The target is the molybdate ABC transporter substrate-binding protein from Tumebacillus.

Target sequence: MKKSWLLLPIAGLLALGCATAEPVVQKEEIILSAAASLAEPLETIKANFEKEHKDVAVTINLGASGTLQKQIEQGAPADLFWSAGKGQMDALEKQGLLVDGTRRDAAVNRLVLIVPSEGKQASALTSLADLAKPDINKIGLGTPETVPAGKYAQEALTHEGVWDVVQPKGVFGKDVKQVLTYVERGDVDAGIVYRSDALSSNKVKIAVTAPEASHSPIVYPLAVLKQTKHQEKSQKLLDYLTNEQSQAILEKAGFDKK

Starting nanobody (numbered sequentially along the chain): QVQLVESGGGLVQPGGSLRLSCVASGFTVSSYVMNWFRQAPGKEREFVAGVVSRDGRIYYADSVKGRFTVSRDDAKNTVYLQMNSLKPEDTGVYYCKRQGRRVDDVLWGQGTQVTVSS

Here is the predicted structure of the unmutated complex.
């Protein structure tokens, strides 16, 4: 059942040398389209999977989940999709583009309040409500209408009863990476990002983790795509991405098991 | 040194044909997933066609199926897009994309303009 790209004409060029040419191990290529926020842990998980599955090569296509969703709808090559948002996966499911029974909420993130790790610090912040204090002047947020982390922040701040006071203090970024940069540089007093973003930087520290009850669940659904021509190997990768070893790698990157 | 160079764009009447070329330097196209994207003015880049490196799978956007053919010539290190029965809505800048082997290792060409108008 293995397909080998050694049947490609170019593989024969390596065999034209004057030395004995060894056949390249036959590999099926599996394309995982994944949210850019998963980049770091996926590099490690991919390497581990490929060690255990010598007959598979994993190509990771990173992007914003809405862009990846549109590419999949347009027929771009992908065997699995790992979304940073429920809505993107819901849209594909509604269109019948998933293999039935393969959808998993494979990772969860947390919403966190961060401050610069160095330099001048505002008041001690022990809850999101502390952002209303008068010595907190500028707060980095994703724009709620367009940035999922910003929407979660609005939900959490509304739940805490402080959105109306915090909103005028907002310095709104186009994405969560821009918000992280604002805090890293001290351009704002505090910011709200994902836990995984905070842990990727040594220039910020987490002051508060938002209560889970204060916002919608931050889930990263994963599924096998109907268009795959490698359903067995795609299912093996799905199972591997959700196993204990891979989940431990995700946990170190700031994601939780659901 | 590592680059993609698209060529073959131009002005063509509806119903006409063009053949785009994407010549790679500094790497071997057969080792990568190679895609064509296009971008109309004021719009995001959209997927057109692609060829997967290791198993030769070919993918087309629904809007171009039956009209466009992607192919790869490994001896010339070149990816082609044969575009037939061109429509005004095919107008845009056509980009060749190499999907990286490493996370975030993506390469784009500079693009070639295709204009379909009477």
């Amino acid at each position: 059942m293995k397909k080998s790209w050694l049947l490609l004409p170019i593989a024969g060029l390596l065999a034209l040398g004057c030395a004995t040419a060894e056949p390249v191990v036959q590999k099926e290529e599996i394309i995982l389209s994944a949210a850019a926020s998963l980049a770091e842990p996926l590099e490690t998980i991919k390497a581990n999977f490929e060690k255990e599955h010598k007959d598979v090569a994993v190509t990771i296509n990173l992007g914003a989940s809405g862009t990846l969703q549109k590419q999949i709808e347009q027929g771009a090559p992908a065997d699995l999709f790992w979304s940073a948002g429920k809505g993107q996966m819901d849209a594909l499911e509604k269109q019948g583009l998933l293999v039935d029974g393969t959808r998993r909420d494979a990772a969860v993130n947390r919403l966190v309040l961060i401050v610069p790790s160095e330099g001048k610090q505002a008041s001690a912040l022990t809850s999101l409500a502390d952002l209303a204090k008068p010595d907190i002047n500028k707060i980095g947020l994703g724009t709620p209408e367009t940035v999922p982390a910003g929407k979660y922040a609005q939900e959490a701040l509304t739940h805490e009863g402080v959105w109306d006071v915090v909103q005028p203090k907002g310095v709104f970024g186009k994405d969560v990476k821009q918000v992280l940069t604002y805090v890293e540089r001290g351009d704002v007093d505090a910011g709200i990002v994902y836990r995984s973003d905070a842990l990727s930087s040594n220039k910020v520290k987490i002051a508060v983790t938002a209560p889970e009850a204060s916002h919608s669940p931050i889930v990263y659904p994963l599924a096998v795509l109907k268009q795959t021509k490698h359903q067995e190997k795609s299912q093996k990768l799905l199972d591997y991405l959700t196993n204990e070893q891979s989940q431990a790698i995700l946990e170190k990157a700031g994601f939780d098991k659901k | 040194q590592v680059q993609l160079v698209e060529s073959g764009g131009g002005l063509v009447q509806p119903g006409g044909s063009l053949r785009l070329s994407c010549v790679a330097s500094g790497f071997t196209v057969s080792s990568y997933v190679m895609n064509w994207f296009r971008q109309a003015p004021g719009k995001e880049r959209e997927f057109v066609a692609g060829v997967v490196s290791r198993d030769g799978r070919i993918y087309y956007a629904d809007s171009v199926k039956g009209r466009f053919t992607v192919s790869r010539d490994d001896a010339k290190n070149t990816v082609y897009l044969q575009m037939n029965s061109l429509k005004p809505e095919d107008t845009g800048v056509y980009y060749c994309k190499r999907q990286g082997r490493r996370v975030d290792d993506v390469l784009w060409g500079q693009g070639t303009q295709v204009t379909v108008s009477s």

All structures and binding outcomes here are computed predictions, not measurements.

## Round 1: Tyr59→Ala

The binder's Tyr59, in CDR2, rests against the target's Pro77. Which way does binding move with Tyr59→Ala?

Prediction: Nowhere; it stays about flat.

Alanine still reaches Pro77, which suggests the ring is dispensable, and a few contacts shuffle elsewhere. The starting design remains the incumbent, the best so far.

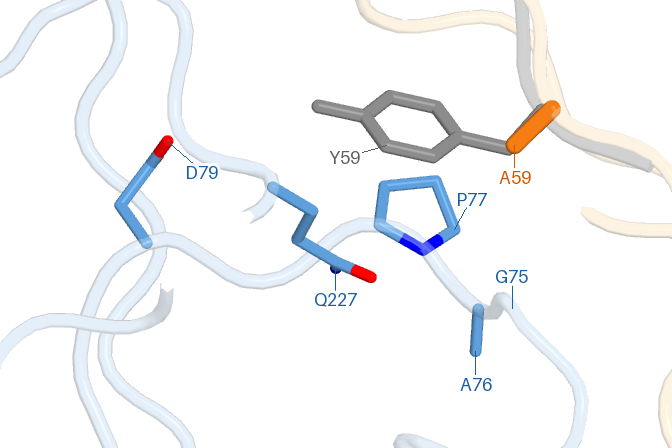
Tyr59→Ala near the target's Gly75, Ala76, Pro77 and Asp79, with the old side chain gray, the new one orange and target residues blue. In every panel, a dashed line is a polar contact in that particular model; a bond that most other predictions lack is treated as absent in the text.

## Round 2: Arg101→Lys

Arg101, in the binder's CDR3, only grazes the target's Lys46. Is binding diminished in the Arg101→Lys variant?

Prediction: Yes, diminished.

The variant has no reliable modelled pose. Lysine preserves the charge, and so faint an original contact does not explain the loss. Arginine stays.

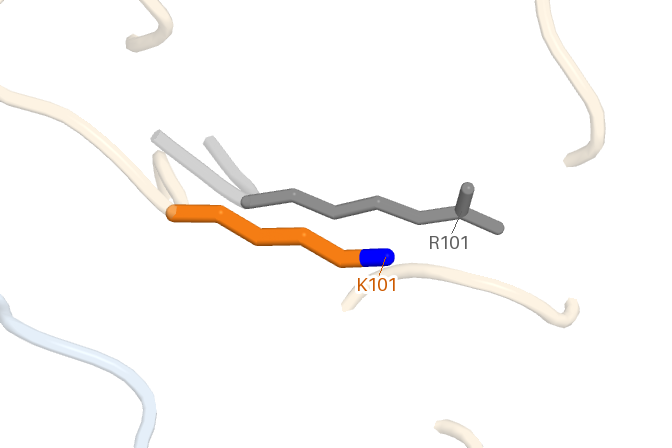
Arg101→Lys, with no target residue close enough to be drawn.

## Round 3: Gln99→Leu

The binder's Gln99, also in CDR3, lies against Asn61 on a target strand. Is Gln99→Leu likely to make the binder stickier?

Prediction: Yes, likely stickier.

Leucine touches the target's Thr59 as well as Asn61, and a nonpolar side chain probably covers this strand surface better than an amide. The binder's Arg102 also gains a salt bridge to the target's Glu43, while CDR2 loses a little contact. Leu99 joins the incumbent.

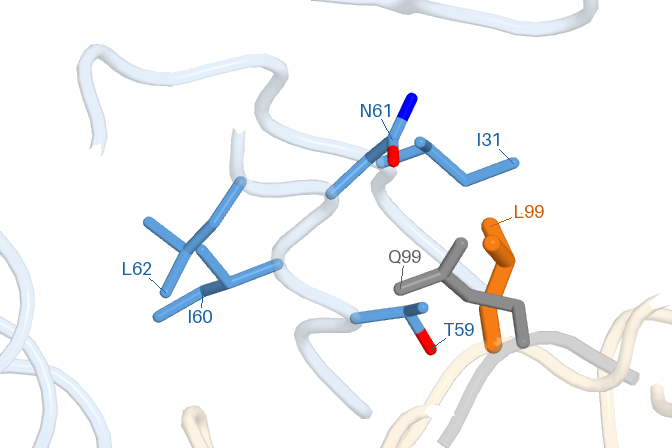
Gln99→Leu beside the target's Ile31, Thr59, Ile60, Asn61 and Leu62.

## Round 4: Val52→Glu

Val52, in the binder's CDR2, sits against the target's Glu29. Is binding impaired by Val52→Glu?

Prediction: Yes, severely impaired.

No trustworthy pose emerges. The likely trouble is a negative charge placed beside Glu29, in a spot where it would also have to shed water. Valine is retained.

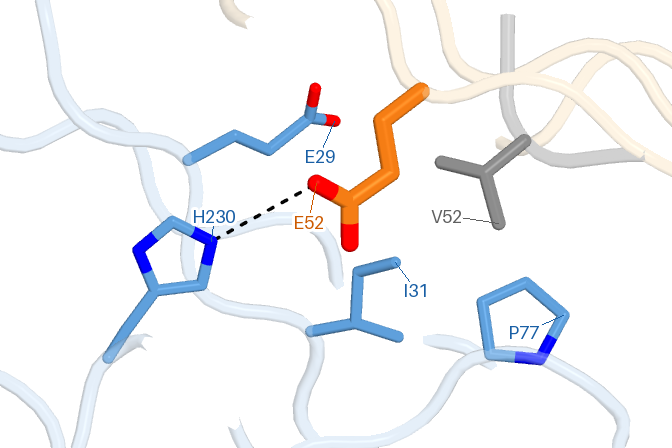
Val52→Glu among the target's Glu29, Ile31, Pro77 and His230.

## Round 5: Val33→Ala

In CDR1, the binder's Val33 nestles against the target's strand residues Glu29, Ile31 and Thr59. How should Val33→Ala rank against the incumbent in binding?

Prediction: Far below it.

The complex can no longer be modelled with confidence. Valine's two methyl groups probably fill the space against these strands, and alanine would leave a gap. The mutation is dropped.

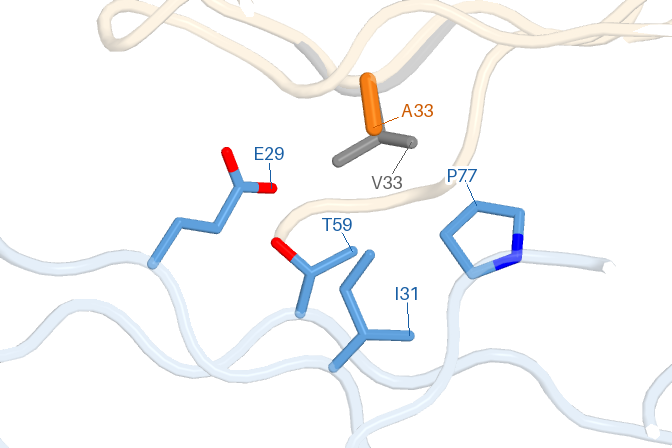
Val33→Ala facing the target's Glu29, Ile31, Thr59 and Pro77.

## Round 6: Asp104→Tyr

The binder's Asp104, in CDR3, lies close to another negative charge, Glu43 on a target helix. Which direction does binding take with Asp104→Tyr?

Prediction: Sharply upward.

Tyrosine settles against the target's Ala39 and Glu40. Its binder neighbors also engage Glu43 more closely, Arg102 by packing and Val103 through a backbone hydrogen bond. The gain plausibly combines relief from repulsion with a ring covering the helix, though this mutation cannot separate the two. The incumbent now carries Leu99 and Tyr104.

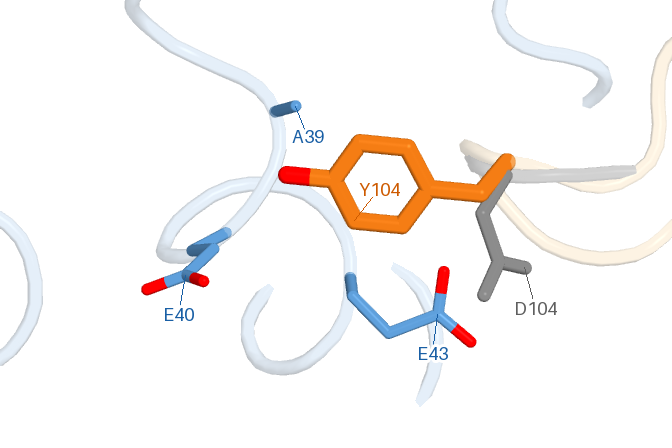
Asp104→Tyr next to the target's Ala39, Glu40 and Glu43.

## Round 7: Gly100→Arg

Gly100, in the binder's CDR3, just brushes the target's Thr59. Does the Gly100→Arg variant show diminished binding?

Prediction: Yes, greatly diminished.

With no dependable pose to inspect, the reason is a guess: there may be no room for a long, charged side chain where the loop passes the target's strand. Glycine stays.

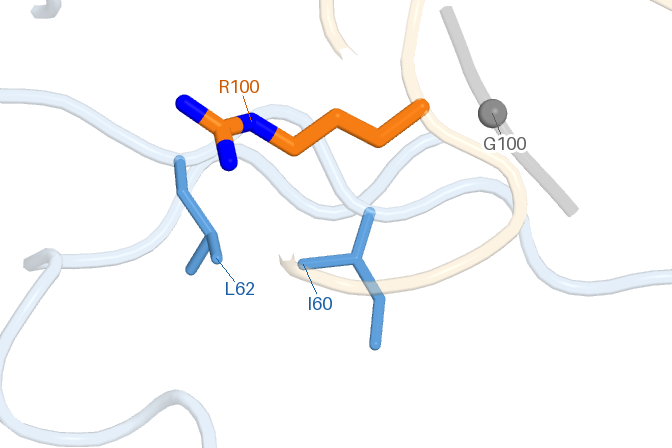
Gly100→Arg near the target's Ile60 and Leu62.

## Round 8: Tyr59→Ile

The binder's Tyr59 still leans on Pro77 in a target loop. Is Tyr59→Ile likely to give a stickier binder?

Prediction: No, likely far less sticky.

The variant finds no convincing placement on the target. Since alanine was tolerated here, losing the ring is an unlikely cause. Isoleucine branches right next to the backbone, and that bulk may fit poorly against the loop. The incumbent stands.

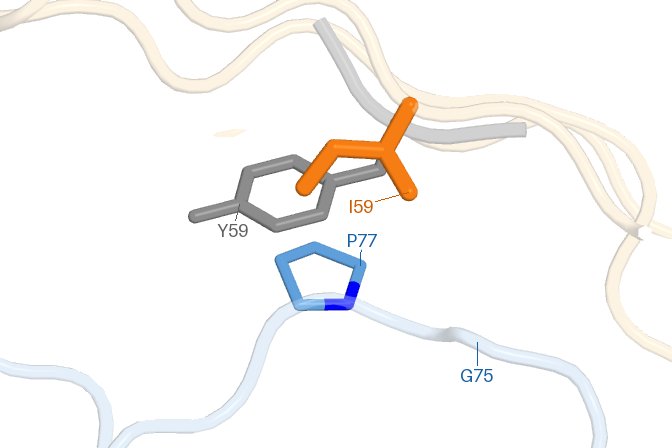
Tyr59→Ile beside the target's Gly75 and Pro77.

## Round 9: Arg57→Leu

Arg57, in the binder's CDR2, lies along the target's Lys229 and hydrogen-bonds to its His230. Does Arg57→Leu impair binding?

Prediction: Yes, badly.

Leucine keeps the Lys229 contact but cannot make the hydrogen bond. Other losses follow, including the salt bridge from the binder's Arg54 to the target's Glu29, where a backbone hydrogen bond appears instead. Arginine's polar tip seems to help position CDR2, and it is kept.

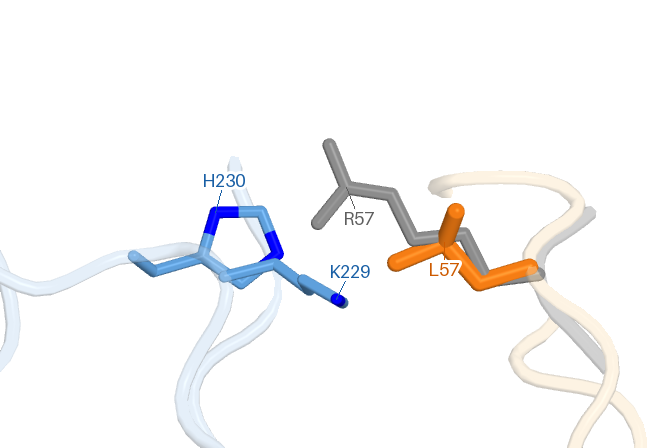
Arg57→Leu alongside the target's Lys229 and His230.

## Round 10: Arg102→Lys

The binder's Arg102, in CDR3, packs against the target's Glu43 and forms a salt bridge with it. Where should Arg102→Lys rank in binding?

Prediction: About level with the incumbent.

Lysine keeps the packing but loses the salt bridge. A long, positive side chain near Glu43 may be enough without that exact pairing. With nothing gained, arginine remains.

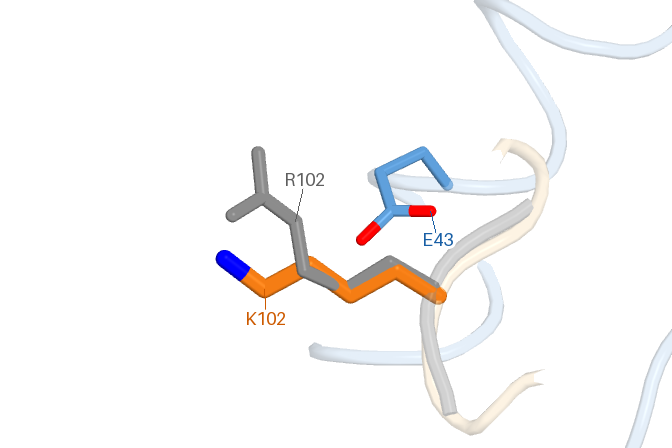
Arg102→Lys opposite the target's Glu43.

## Round 11: Val103→Ser

Val103, in the binder's CDR3, tucks among the target's Ala39, Leu42, Glu43 and Ile60, with a backbone hydrogen bond to Glu43. Which way does Val103→Ser move binding?

Prediction: Steeply downward.

Serine trades all of this for a contact with the target's Leu62, and the binder's Tyr104 slips off Ala39. A small, polar side chain probably cannot fill this largely hydrophobic pocket between helix and strand. Valine stays.

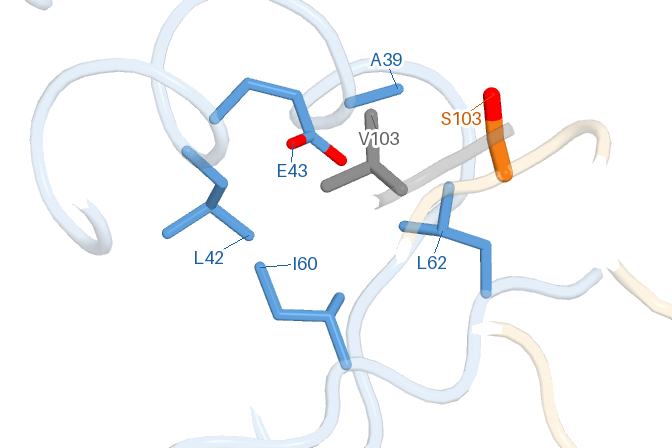
Val103→Ser amid the target's Ala39, Leu42, Glu43, Ile60 and Leu62.

## Round 12: Asp55→Gln

In CDR2, the binder's Asp55 hydrogen-bonds to the target's His230. Is binding diminished with Asp55→Gln?

Prediction: Yes, heavily.

Glutamine bonds to the backbone of the target's Lys27 instead. The binder's Ser53 gains a hydrogen bond to the target's Glu29, but the binder's Arg54 loses its salt bridge there and its packing on the target's Lys27 and Ala57. The short, charged aspartate appears to hold this loop in register, and it is retained.

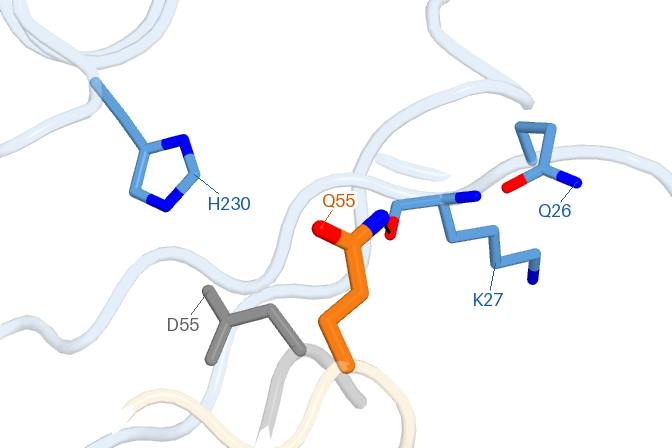
Asp55→Gln near the target's Gln26, Lys27 and His230.

## Round 13: Val103→Asn

The binder's Val103 occupies the pocket formed by the target's Ala39, Leu42, Glu43 and Ile60. Should Val103→Asn make the binder stickier?

Prediction: No, likely much less sticky.

Asparagine touches Ala39 and hydrogen-bonds to its backbone, but abandons the rest of the pocket and displaces the Ala39 contact of the binder's Tyr104. It is closer to valine in size than serine is, so the two results together point to polarity as a problem. The incumbent is unchanged.

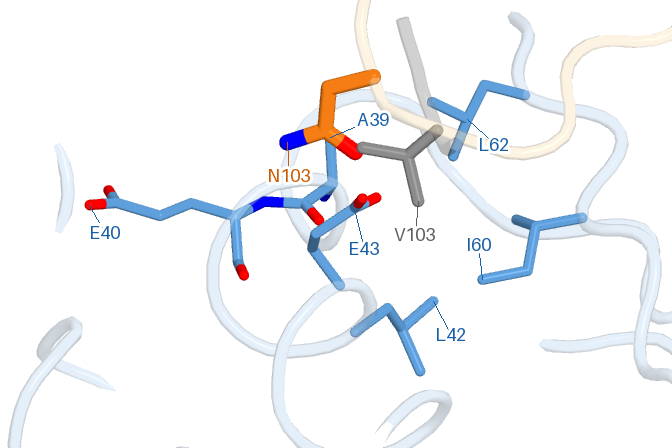
Val103→Asn surrounded by the target's Ala39, Glu40, Leu42, Glu43, Ile60 and Leu62.

## Round 14: Arg101→Tyr

In the current incumbent, the binder's Arg101 makes a salt bridge to the target's Glu29 and a backbone hydrogen bond to its Lys46. Is binding impaired by Arg101→Tyr?

Prediction: Yes, impaired.

Tyrosine keeps the backbone bond and loses the salt bridge. Charge alone is a doubtful explanation, since lysine also fared worse in Round 2; side-chain shape may matter. Arginine stays.

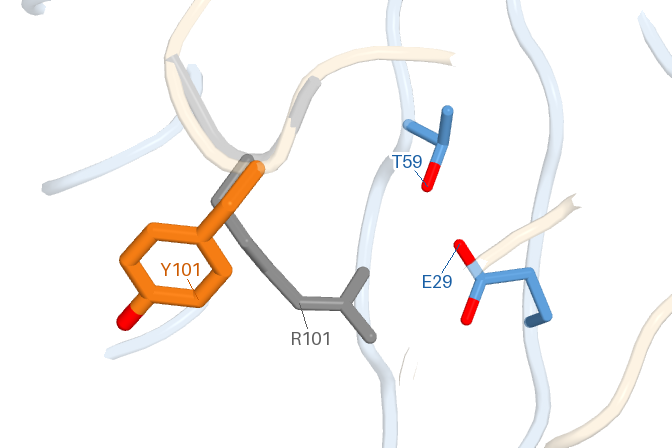
Arg101→Tyr by the target's Glu29 and Thr59.

## Round 15: Gly100→Pro

The binder's Gly100 has only a glancing contact with the target's Thr59. How should Gly100→Pro rank against the incumbent in binding?

Prediction: Roughly level.

Proline skims the target's Thr59 and Ile60, while the binder's Arg101 loses its backbone bond to the target's Lys46. Glycine's flexibility thus seems unnecessary, and a compact residue apparently fits where arginine did not. Proline is not adopted.

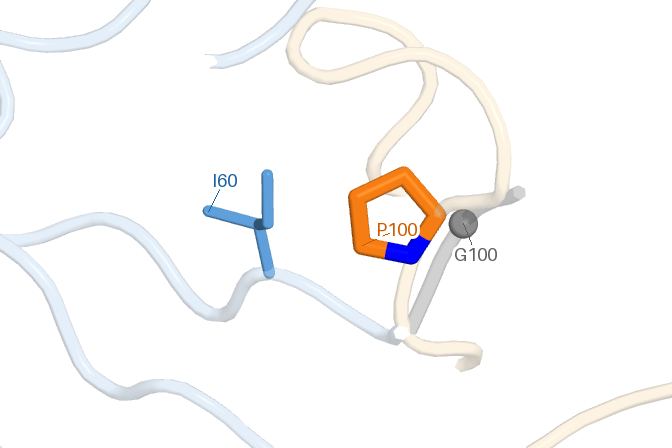
Gly100→Pro next to the target's Ile60.

## Round 16: Tyr59→Ala

The mutation from Round 1 returns, now alongside Leu99 and Tyr104, with the binder's Tyr59 still against the target's Pro77. Which direction does binding move with Tyr59→Ala?

Prediction: Upward.

Alanine keeps the Pro77 contact, and the binder's Asp55 now packs against the target's His230. Less bulk may let CDR2 settle closer. That same contact appeared in Round 1 without benefit, however, so the contacts do not fully explain the difference. Ala59 joins the incumbent.

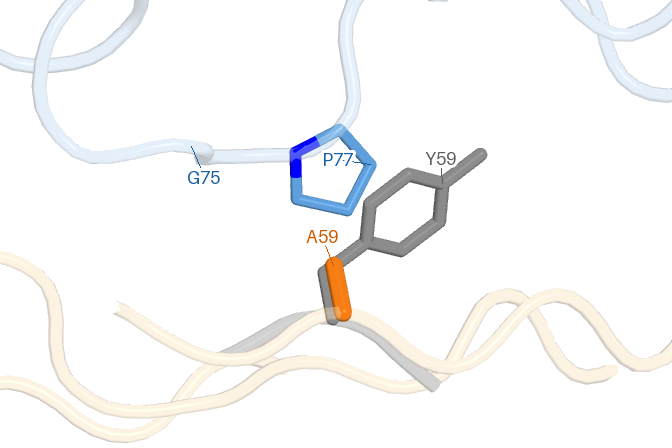
Tyr59→Ala beside the target's Gly75 and Pro77.

## Round 17: Arg101→Ala

In the new incumbent, the binder's Arg101 engages the target only through a backbone hydrogen bond to Lys46. Is binding diminished in the Arg101→Ala variant?

Prediction: No, it is essentially undiminished.

Alanine preserves that bond, and the binder's Val52 picks up a contact with the target's Ile31. The arginine side chain looks dispensable here, so lysine and tyrosine may have introduced a poor fit of their own, though they were tried in earlier backgrounds. Arginine remains.

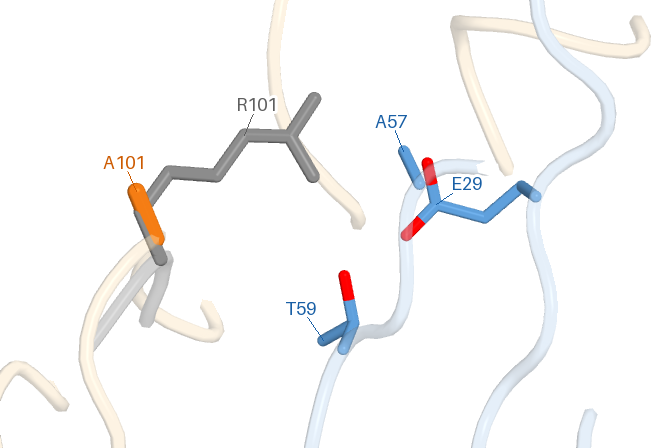
Arg101→Ala near the target's Glu29, Ala57 and Thr59.

## What this target wants

The best design overall carries Tyr59→Ala, Gln99→Leu and Asp104→Tyr. It is predicted to bind far better than the starting nanobody, with a confidently modelled interface.

Final sequence: QVQLVESGGGLVQPGGSLRLSCVASGFTVSSYVMNWFRQAPGKEREFVAGVVSRDGRIAYADSVKGRFTVSRDDAKNTVYLQMNSLKPEDTGVYYCKRLGRRVYDVLWGQGTQVTVSS

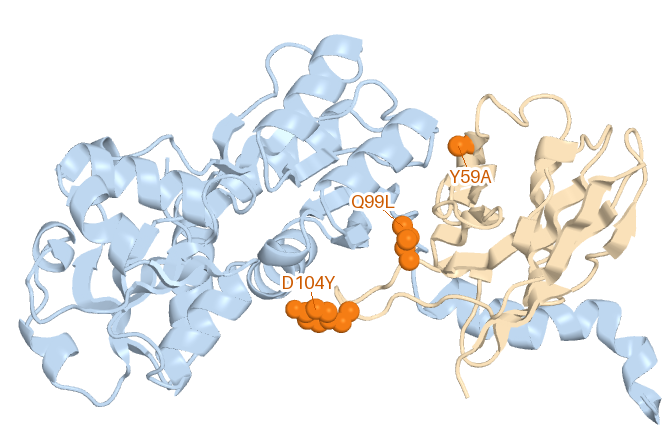
The final complex, with the target pale blue, the binder pale orange and the side chains that differ from the start as orange spheres.

In CDR3, the predictions favor nonpolar and aromatic side chains: leucine at binder position 99 against the target's Thr59 and Asn61, valine at 103 in the pocket lined by its Ala39, Leu42 and Ile60, and tyrosine at 104 over its Ala39. Either arginine or lysine serves at binder position 102, beside the target's Glu43. Position 100 accepts glycine or proline, and 101 arginine or alanine.

In CDR1 and CDR2, they favor keeping the binder's Val33 against the target's Glu29 and Ile31, with Val52 also beside Glu29. The binder's Asp55 and Arg57 supply polar contacts around the target's His230 and Asp79, and appear to support the salt bridge from the binder's Arg54 to the target's Glu29. Once CDR3 has been improved, alanine is the best residue tried at binder position 59. The framework's Phe37 and Phe47 cover the target's Gln71 and Gln74 to Pro77, though neither was varied.

The predictions argue against acidic residues facing the target's Glu29 or Glu43. On the binder, they also disfavor polar residues at 103, shrinking Val33, replacing Asp55 with glutamine or Arg57 with leucine, isoleucine at 59, arginine at 100, and lysine or tyrosine at 101.